Designing an antibody against a bacterial HEAT repeat protein

How does an antibody grip a surface where acidic side chains lie among aromatic and aliphatic ones? Covering a greasy patch releases water, but covering a carboxylate costs energy unless a polar partner takes the water's place. This is the problem posed by our target, a bacterial HEAT repeat domain-containing protein. All structures and binding effects here come from computation, not experiment.

The target sequence is: MQIFQSEAELLQALDKHDALVRRCVDGTIGFWEFCEEYADFYAFHALDGHESDEEERALLEKHDSRIEPHRVISYEILGKVCSDEDARRKIYREAGRFGSARAVELLSRVDFGP

The starting antibody Fv is: VH: QVQLQESGPGLVKPSETLSLTCTVSGGSRILRYTIWGWIRQPPGKGLEWIGSILGSGSTNYNPSLKSRVTISVDTSKNQFSLKMNSMTAADTAVYYCARILQGYSFSRGPRILNFLDYWGQGTLVTVSS VL: QSALTQPPSVSGAPGQRVAISCTGSSANTGGYLIAHWYQQLPRTAPKLLIYGNNKRPSGVPDRFSGSQSGTSASLVITGLQPEDEADYFCQSTDNVFGDLVFGTGTKVTVL

The two are predicted to dock like this:
Amino acid sequence: MQIFQSEAELLQALDKHDALVRRCVDGTIGFWEFCEEYADFYAFHALDGHESDEEERALLEKHDSRIEPHRVISYEILGKVCSDEDARRKIYREAGRFGSARAVELLSRVDFGP
Amino acid sequence: QVQLQESGPGLVKPSETLSLTCTVSGGSRILRYTIWGWIRQPPGKGLEWIGSILGSGSTNYNPSLKSRVTISVDTSKNQFSLKMNSMTAADTAVYYCARILQGYSFSRGPRILNFLDYWGQGTLVTVSS
Amino acid sequence: QSALTQPPSVSGAPGQRVAISCTGSSANTGGYLIAHWYQQLPRTAPKLLIYGNNKRPSGVPDRFSGSQSGTSASLVITGLQPEDEADYFCQSTDNVFGDLVFGTGTKVTVL
Repeated sequence: MQIFQSEAELLQALDKHDALVRRCVDGTIGFWEFCEEYADFYAFHALDGHESDEEERALLEKHDSRIEPHRVISYEILGKVCSDEDARRKIYREAGRFGSARAVELLSRVDFGP
Repeated sequence: QVQLQESGPGLVKPSETLSLTCTVSGGSRILRYTIWGWIRQPPGKGLEWIGSILGSGSTNYNPSLKSRVTISVDTSKNQFSLKMNSMTAADTAVYYCARILQGYSFSRGPRILNFLDYWGQGTLVTVSS
Repeated sequence: QSALTQPPSVSGAPGQRVAISCTGSSANTGGYLIAHWYQQLPRTAPKLLIYGNNKRPSGVPDRFSGSQSGTSASLVITGLQPEDEADYFCQSTDNVFGDLVFGTGTKVTVL
């Protein structure tokens, strides 16, 4: 199955979501608004290739350097962020969870390459 | 489409170590880029999550089993594995490997959604003296 | 970690509607349960049926649907068919540690 009908569609989706990250980091949109718009881009848009046929998997491999930052965002930031209220609780902090301020800081450090 | 296949012994002696391997189709990207899990089901009973591994190596284990469970990944072989020490008759079960998707919901505060969209066929492991 | 509570069994005649509840505690759910549902036919592996309370993966018939209210979720089967006779499990994710928590399971019998 192919989620992206063409290489251009993949690149357009990547450009859009790269821009969302930049807008969040520069403060144009808040972190929770970023989360709503960013949603499940990595997982449910099949950037990991889980519903892709062989042709689409090859396309994803070709653009791996553009996709890898979104894997990091998904698992290392969105997978660990909690509400700001919960981030003040010891059990969440000891579990490695953090609130929006730390999440934005981490987002600003994601390596998008050249 | 992702396919999962468990392999390993069907019979283990009490006190010995269970070792199971799951082979994943669909190339190294799929294995590296998703979360993989082991689940078991005693005959006629419910499902119990054993643990998970992100393809980069991070693990999360069921606290009740953590002391005797190790999950590892070998991306070069498109495999991930389960080792469970000190097996007893209570560990007799069908063991499944599965893929875990991680999603998110933000409408009522941030929530992690981990769910299992592909399952192996399962392998019965009997612990018998 | 606490299991999610489901009724042990429900039944219905062909063509009827059945509903399966899945209930967590307020502490475990934060007052808002997000449930995923699996169908397990006899002697087979579980299969994902519903995720995120109400979303269907490709290939799942629309007679399966899900809903949620507070600490409870429901799986609804309309137009019940003989092949729907199976065990059904709900499952959620612990929001602190990411642990997977399964429901106790419900056997659906088609009369």

Numbering runs sequentially along each chain, not by an antibody scheme. Antibody residues are marked heavy or light, and all others belong to the target. Each variant is built on the running best and compared with it.

What happens if we combine heavy Tyr33Leu, heavy Ser56Tyr and light Phe97Asn? Heavy Tyr33 lies against Tyr42, Asp48 and Arg71 and hydrogen-bonds to Asp64 and Glu68. Heavy Ser56 grazes Arg71, and light Phe97 rests on Ile91 and Ala95. Predicted affinity rises, making this the running best. Heavy Leu33 gives up the bonds to the acids but makes backbone hydrogen bonds to Tyr42 and Tyr75. Heavy Tyr56 finds no lasting partner, and light Asn97 only brushes Ala95. Elsewhere, heavy Arg99 gains a salt bridge to Asp48. We cannot yet say which mutation matters.

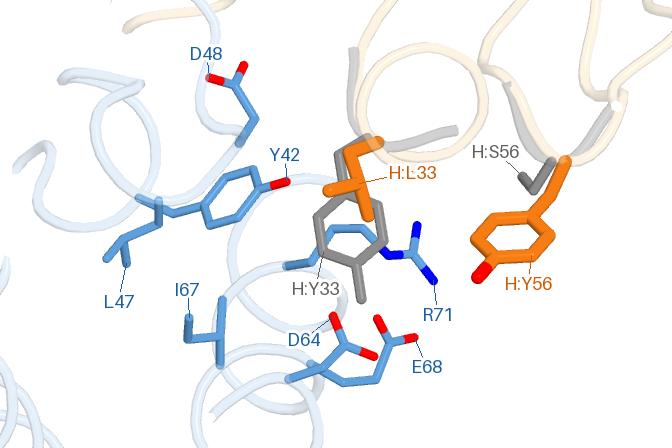
Heavy Tyr33Leu and Ser56Tyr near Tyr42, Asp48, Asp64, Glu68 and Arg71, with old side chains gray, new ones orange and target residues blue. The close-ups each come from a single predicted structure, whose polar contacts are dashed; the discussion ignores those that don't recur across predictions.

What if heavy Leu33Tyr and Tyr56Ser undo the heavy chain mutations, replacing the leucine beside Asp48 and Arg71 and the unengaged tyrosine? The pair is predicted to be neutral, so the running best stays. Heavy Tyr33 now hydrogen-bonds to Glu76, while heavy Ser56 has no steady contact. By inference, light Phe97Asn supplies the earlier gain, though its contacts do not explain how.

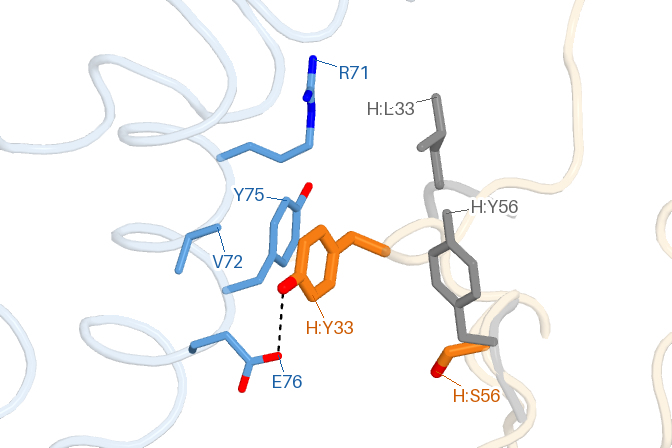
Heavy Leu33Tyr and Tyr56Ser with Arg71, Tyr75 and Glu76, the old binder overlaid on the new pose.

How does the heavy CDR3 loop respond to heavy Gly103Glu and Tyr104Val? The glycine skims Asp40. The tyrosine hydrogen-bonds to Ser74, covers Leu78 and Gly79, and bonds to Asp40 through its backbone. This variant comes out ahead in the prediction and is carried forward. Heavy Glu103 lies against Phe44, and heavy Val104 retains the Asp40 bond and the Leu78 contact. Heavy Phe106 now reaches Leu78 too, so the loop may settle better, though neither mutation can be credited alone.

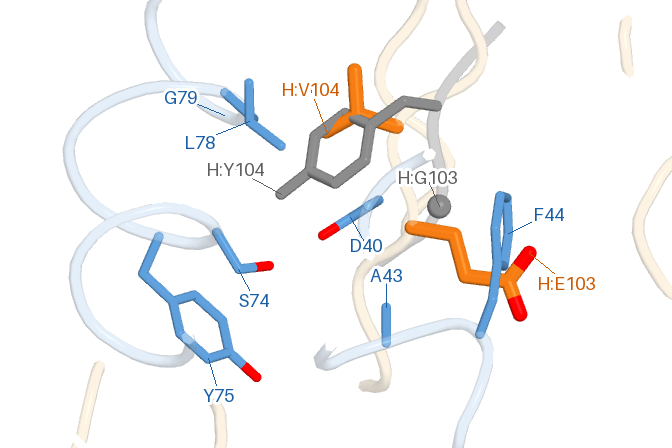
Heavy Gly103Glu and Tyr104Val with Asp40, Phe44, Ser74 and Leu78.

Heavy Leu54 and Gln102 both lean on Tyr75, so what follows from heavy Leu54Ser and Gln102Glu? Predicted affinity falls sharply, and the variant is dropped. The serine holds no contact, and the glutamate merely grazes Ala43. Uncovering the Tyr75 ring is the likely cost, perhaps compounded by adding negative charge near an acidic surface.

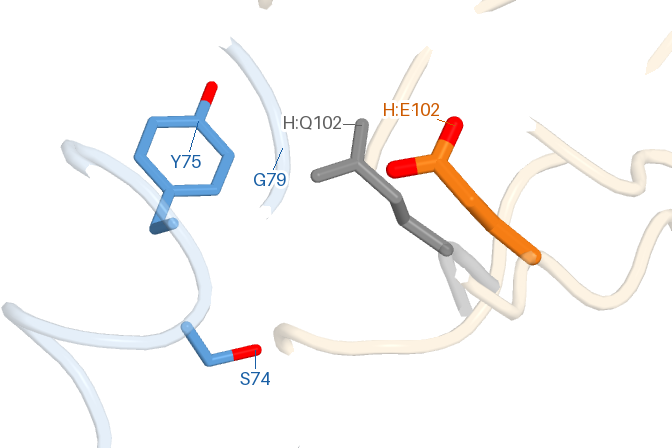
Heavy Gln102Glu with Ser74, Tyr75 and Gly79.

What about heavy Gly27Ser and Ile112Val, where the glycine has no steady contact and the isoleucine just brushes Gly79 and Arg97? Together they are predicted to stabilize the complex, and both join the running best. Heavy Ser27 lightly touches Glu61, heavy Val112 sits against Gly79, and light Asn95 gains a hydrogen bond to Tyr92. Glycine leaves the target's backbone exposed, and the shorter valine may fit it more neatly, although the serine could also contribute.

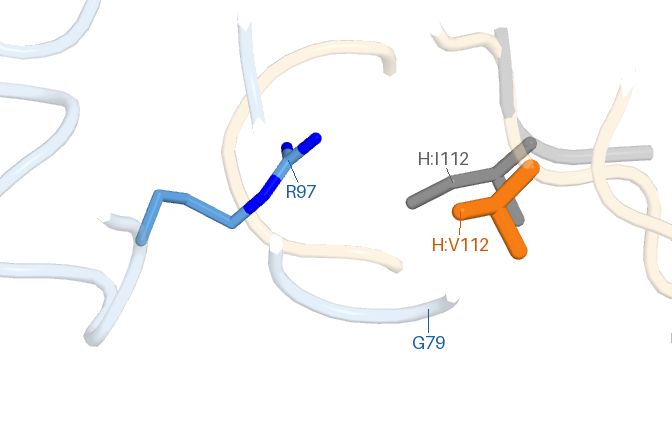
Heavy Ile112Val with Gly79 and Arg97.

Can one hydrophobic side chain replace another, as in heavy Leu54Ile and Phe106Leu? The leucine touches Tyr75, and the phenylalanine spans Trp32, Cys35 and Leu78. The pair is predicted to be strongly deleterious and is discarded. The antibody shifts, heavy Ile54 scarcely reaches Tyr75, and heavy Leu106 retains only Cys35. Shape probably matters here: isoleucine branches closer to the backbone, and leucine lacks a broad ring face.

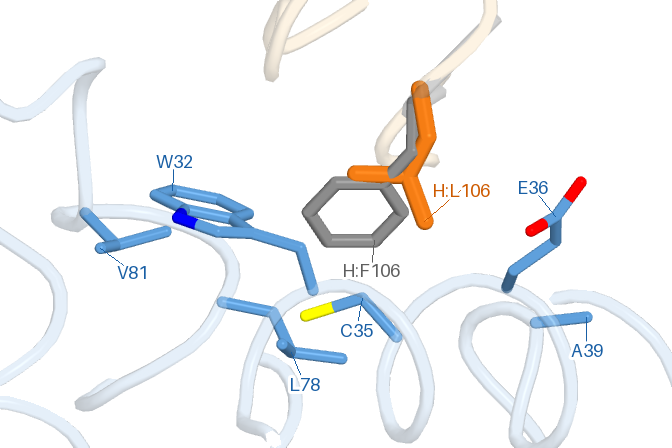
Heavy Phe106Leu with Trp32, Cys35 and Leu78.

With heavy Thr34 resting on Asp48 and heavy Leu101 on His50, what do heavy Thr34Tyr and Leu101Gln do? The variant comes out behind in the prediction, leaving the running best in place. The tyrosine hydrogen-bonds to the Asp48 backbone, and both new residues touch His50. However, heavy Leu33 loses its Tyr42 bond and Asp48 contact while gaining a bond to Tyr75. The larger ring may be displacing its neighbor.

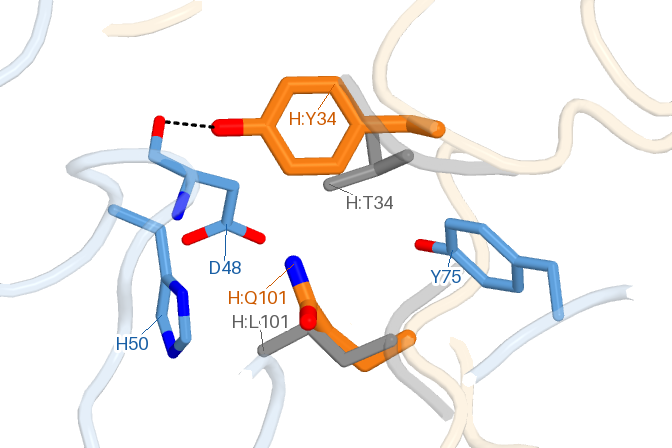
Heavy Thr34Tyr and Leu101Gln with Asp48, His50 and Tyr75.

What of heavy Leu33Phe with Val104Met? The leucine touches Asp48 and bonds through its backbone to Tyr42, while the valine sits between Asp40 and Leu78. These mutations are predicted to destabilize the complex greatly, and neither is kept. Heavy Phe33 reaches Arg71 and exchanges the Tyr42 bond for one to Tyr75, and heavy Met104 extends to Gly79. Wider contact need not mean better fit, but the contacts leave so large a loss unexplained.

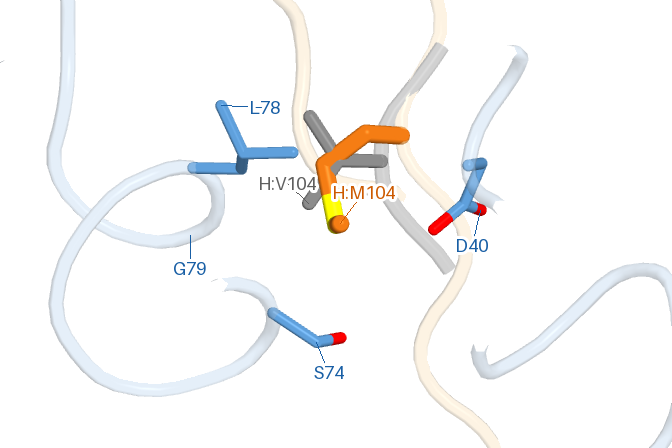
Heavy Val104Met with Asp40, Leu78 and Gly79.

Suppose we make heavy Val104Phe and Val112Pro, changing the valine at Asp40 and Leu78 and the one at Gly79: what then? Predicted affinity falls steeply, and both valines stay. The phenylalanine adds Val81 and the proline still meets Gly79, but heavy Glu103 loses Ala43, heavy Phe106 loses Leu78, and heavy Pro110 loses Val81. The ring's bulk or proline's restricted backbone may distort the loop.

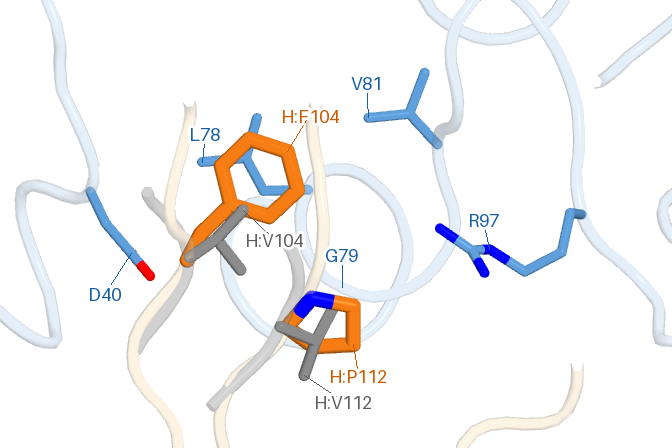
Heavy Val104Phe and Val112Pro with Asp40, Leu78, Gly79 and Val81.

How do heavy Thr34Ile and Val104Leu fare, given that the threonine meets Asp48 and the valine meets Asp40 and Leu78? They are predicted to be deleterious and are set aside. Heavy Ile34 adds His50 and heavy Leu104 adds Gly79, but the backbone bond from heavy position 104 to Asp40 disappears, as does that from heavy Leu33 to Tyr42. Extra hydrocarbon beside aspartates may shed their water without repaying the cost.

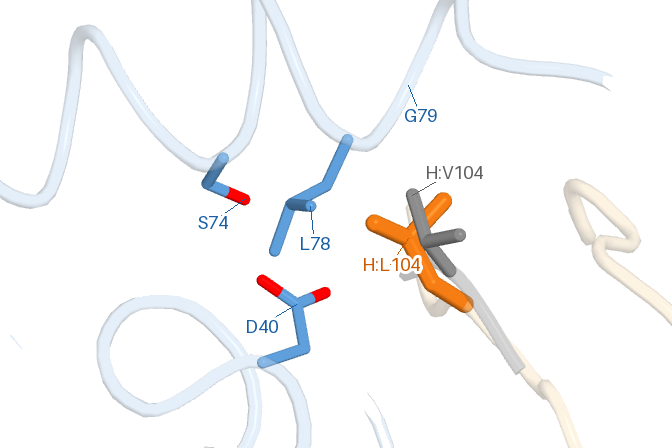
Heavy Val104Leu with Asp40, Leu78 and Gly79.

What happens with heavy Arg29Asn and Val104His? The arginine touches Glu61 and forms a salt bridge with Asp64, and the valine again borders Asp40 and Leu78. Predicted affinity holds about level, so the running best stands. The asparagine makes no steady contact, whereas the histidine hydrogen-bonds to Asp40 and the Ser74 backbone. Either a gain offsets a loss or neither matters much. Size alone apparently does not govern heavy position 104, where polarity may make a larger side chain tolerable.

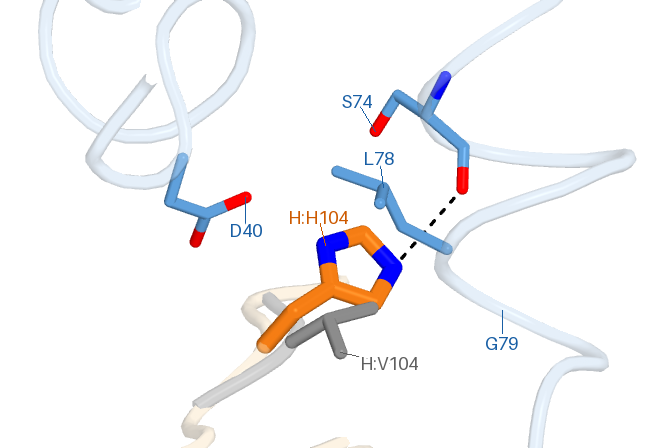
Heavy Val104His with Asp40, Ser74 and Leu78.

What if heavy Leu33Tyr is paired with heavy Gln102Val, altering the leucine at Tyr42 and Asp48 and the glutamine at Tyr75? The variant comes out far behind in the prediction and is not retained. Both new residues touch Tyr75, and the tyrosine bonds to Glu76. Meanwhile heavy Arg29 loses its salt bridge, and heavy Glu103 approaches the like-charged Asp40. Since heavy Tyr33 is tolerated in an earlier background, suspicion falls on the valine, without proof.

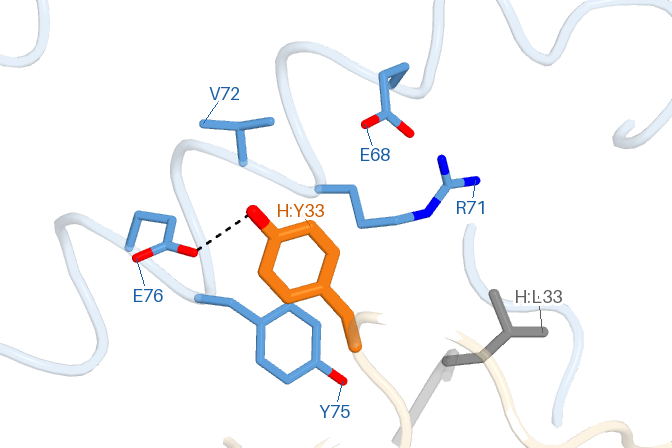
Heavy Leu33Tyr with Arg71, Tyr75 and Glu76, the old binder superimposed on the new pose.

How about heavy Arg99Thr with light Val96Tyr? The arginine lies against His50, while the valine touches Ile91 and Tyr92 and bonds through its backbone to Arg97. The prediction is a severely destabilized complex, so the running best is unchanged. Light Tyr96 preserves the valine's contacts, but heavy Thr99 has no steady partner. Removing a long, positive side chain near acidic residues is a plausible cause, though the tyrosine may share the blame.

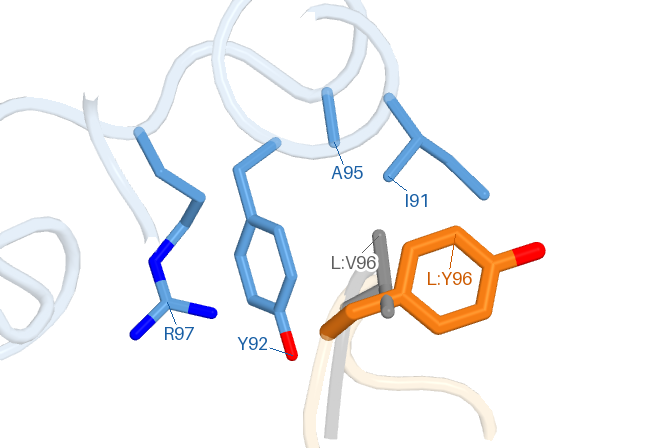
Light Val96Tyr with Ile91, Tyr92 and Arg97.

What do heavy Arg32Gln and light Asn95Val bring? The arginine forms salt bridges with Asp64 and Glu68 but sits near the positive Arg71. The asparagine hydrogen-bonds to Tyr92 and, by its backbone, to Arg97. The combination is predicted to be neutral and is not adopted. The glutamine only skims Arg71, and the valine keeps just the backbone bond. Relief from repulsion may balance the lost attractions, or these polar contacts may be worth little.

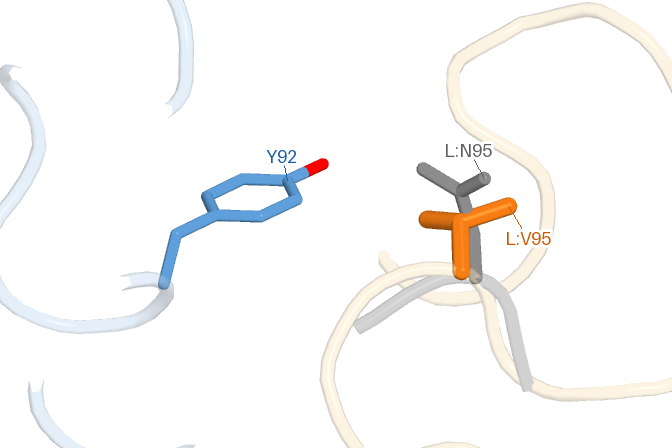
Light Asn95Val with Tyr92.

The overall best therefore carries heavy Gly27Ser, Tyr33Leu, Ser56Tyr, Gly103Glu, Tyr104Val and Ile112Val, plus light Phe97Asn. It comes out far ahead of the start in the prediction, with a confidently modelled interface.

Its sequence is: VH: QVQLQESGPGLVKPSETLSLTCTVSGSSRILRLTIWGWIRQPPGKGLEWIGSILGYGSTNYNPSLKSRVTISVDTSKNQFSLKMNSMTAADTAVYYCARILQEVSFSRGPRVLNFLDYWGQGTLVTVSS VL: QSALTQPPSVSGAPGQRVAISCTGSSANTGGYLIAHWYQQLPRTAPKLLIYGNNKRPSGVPDRFSGSQSGTSASLVITGLQPEDEADYFCQSTDNVNGDLVFGTGTKVTVL

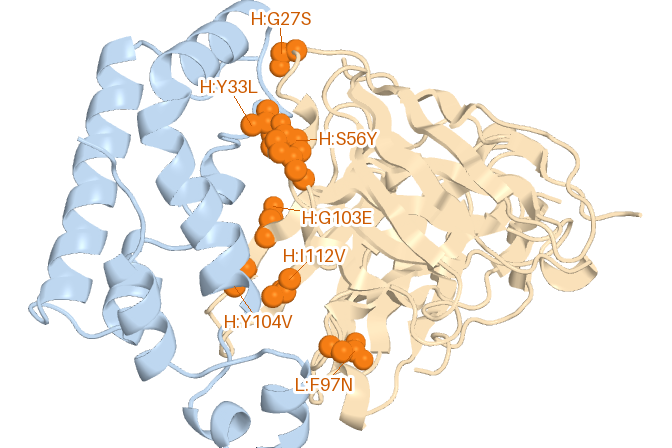
The final complex, with the target pale blue, the binder pale orange and side chains that differ from the start as orange spheres.

So what does this target want? Remembering that the mutations come in groups, the predictions favor well-fitted cover for its hydrophobic patches: heavy Leu54 and Gln102 on Tyr75, the ring of heavy Phe106 across Trp32, Cys35 and Leu78, and light Val96 on Ile91 and Tyr92. They favor compact valines at heavy positions 104 and 112, with histidine a possible alternative at 104, and asparagine over phenylalanine at light position 97. Near Asp48 and His50 they favor a small heavy Thr34, with heavy Arg99 and Leu101 retained, while the salt bridges to Asp64 and Glu68 appear more negotiable. They weigh against uncovering Tyr75, enlarging heavy position 34, and placing larger nonpolar side chains beside Asp40.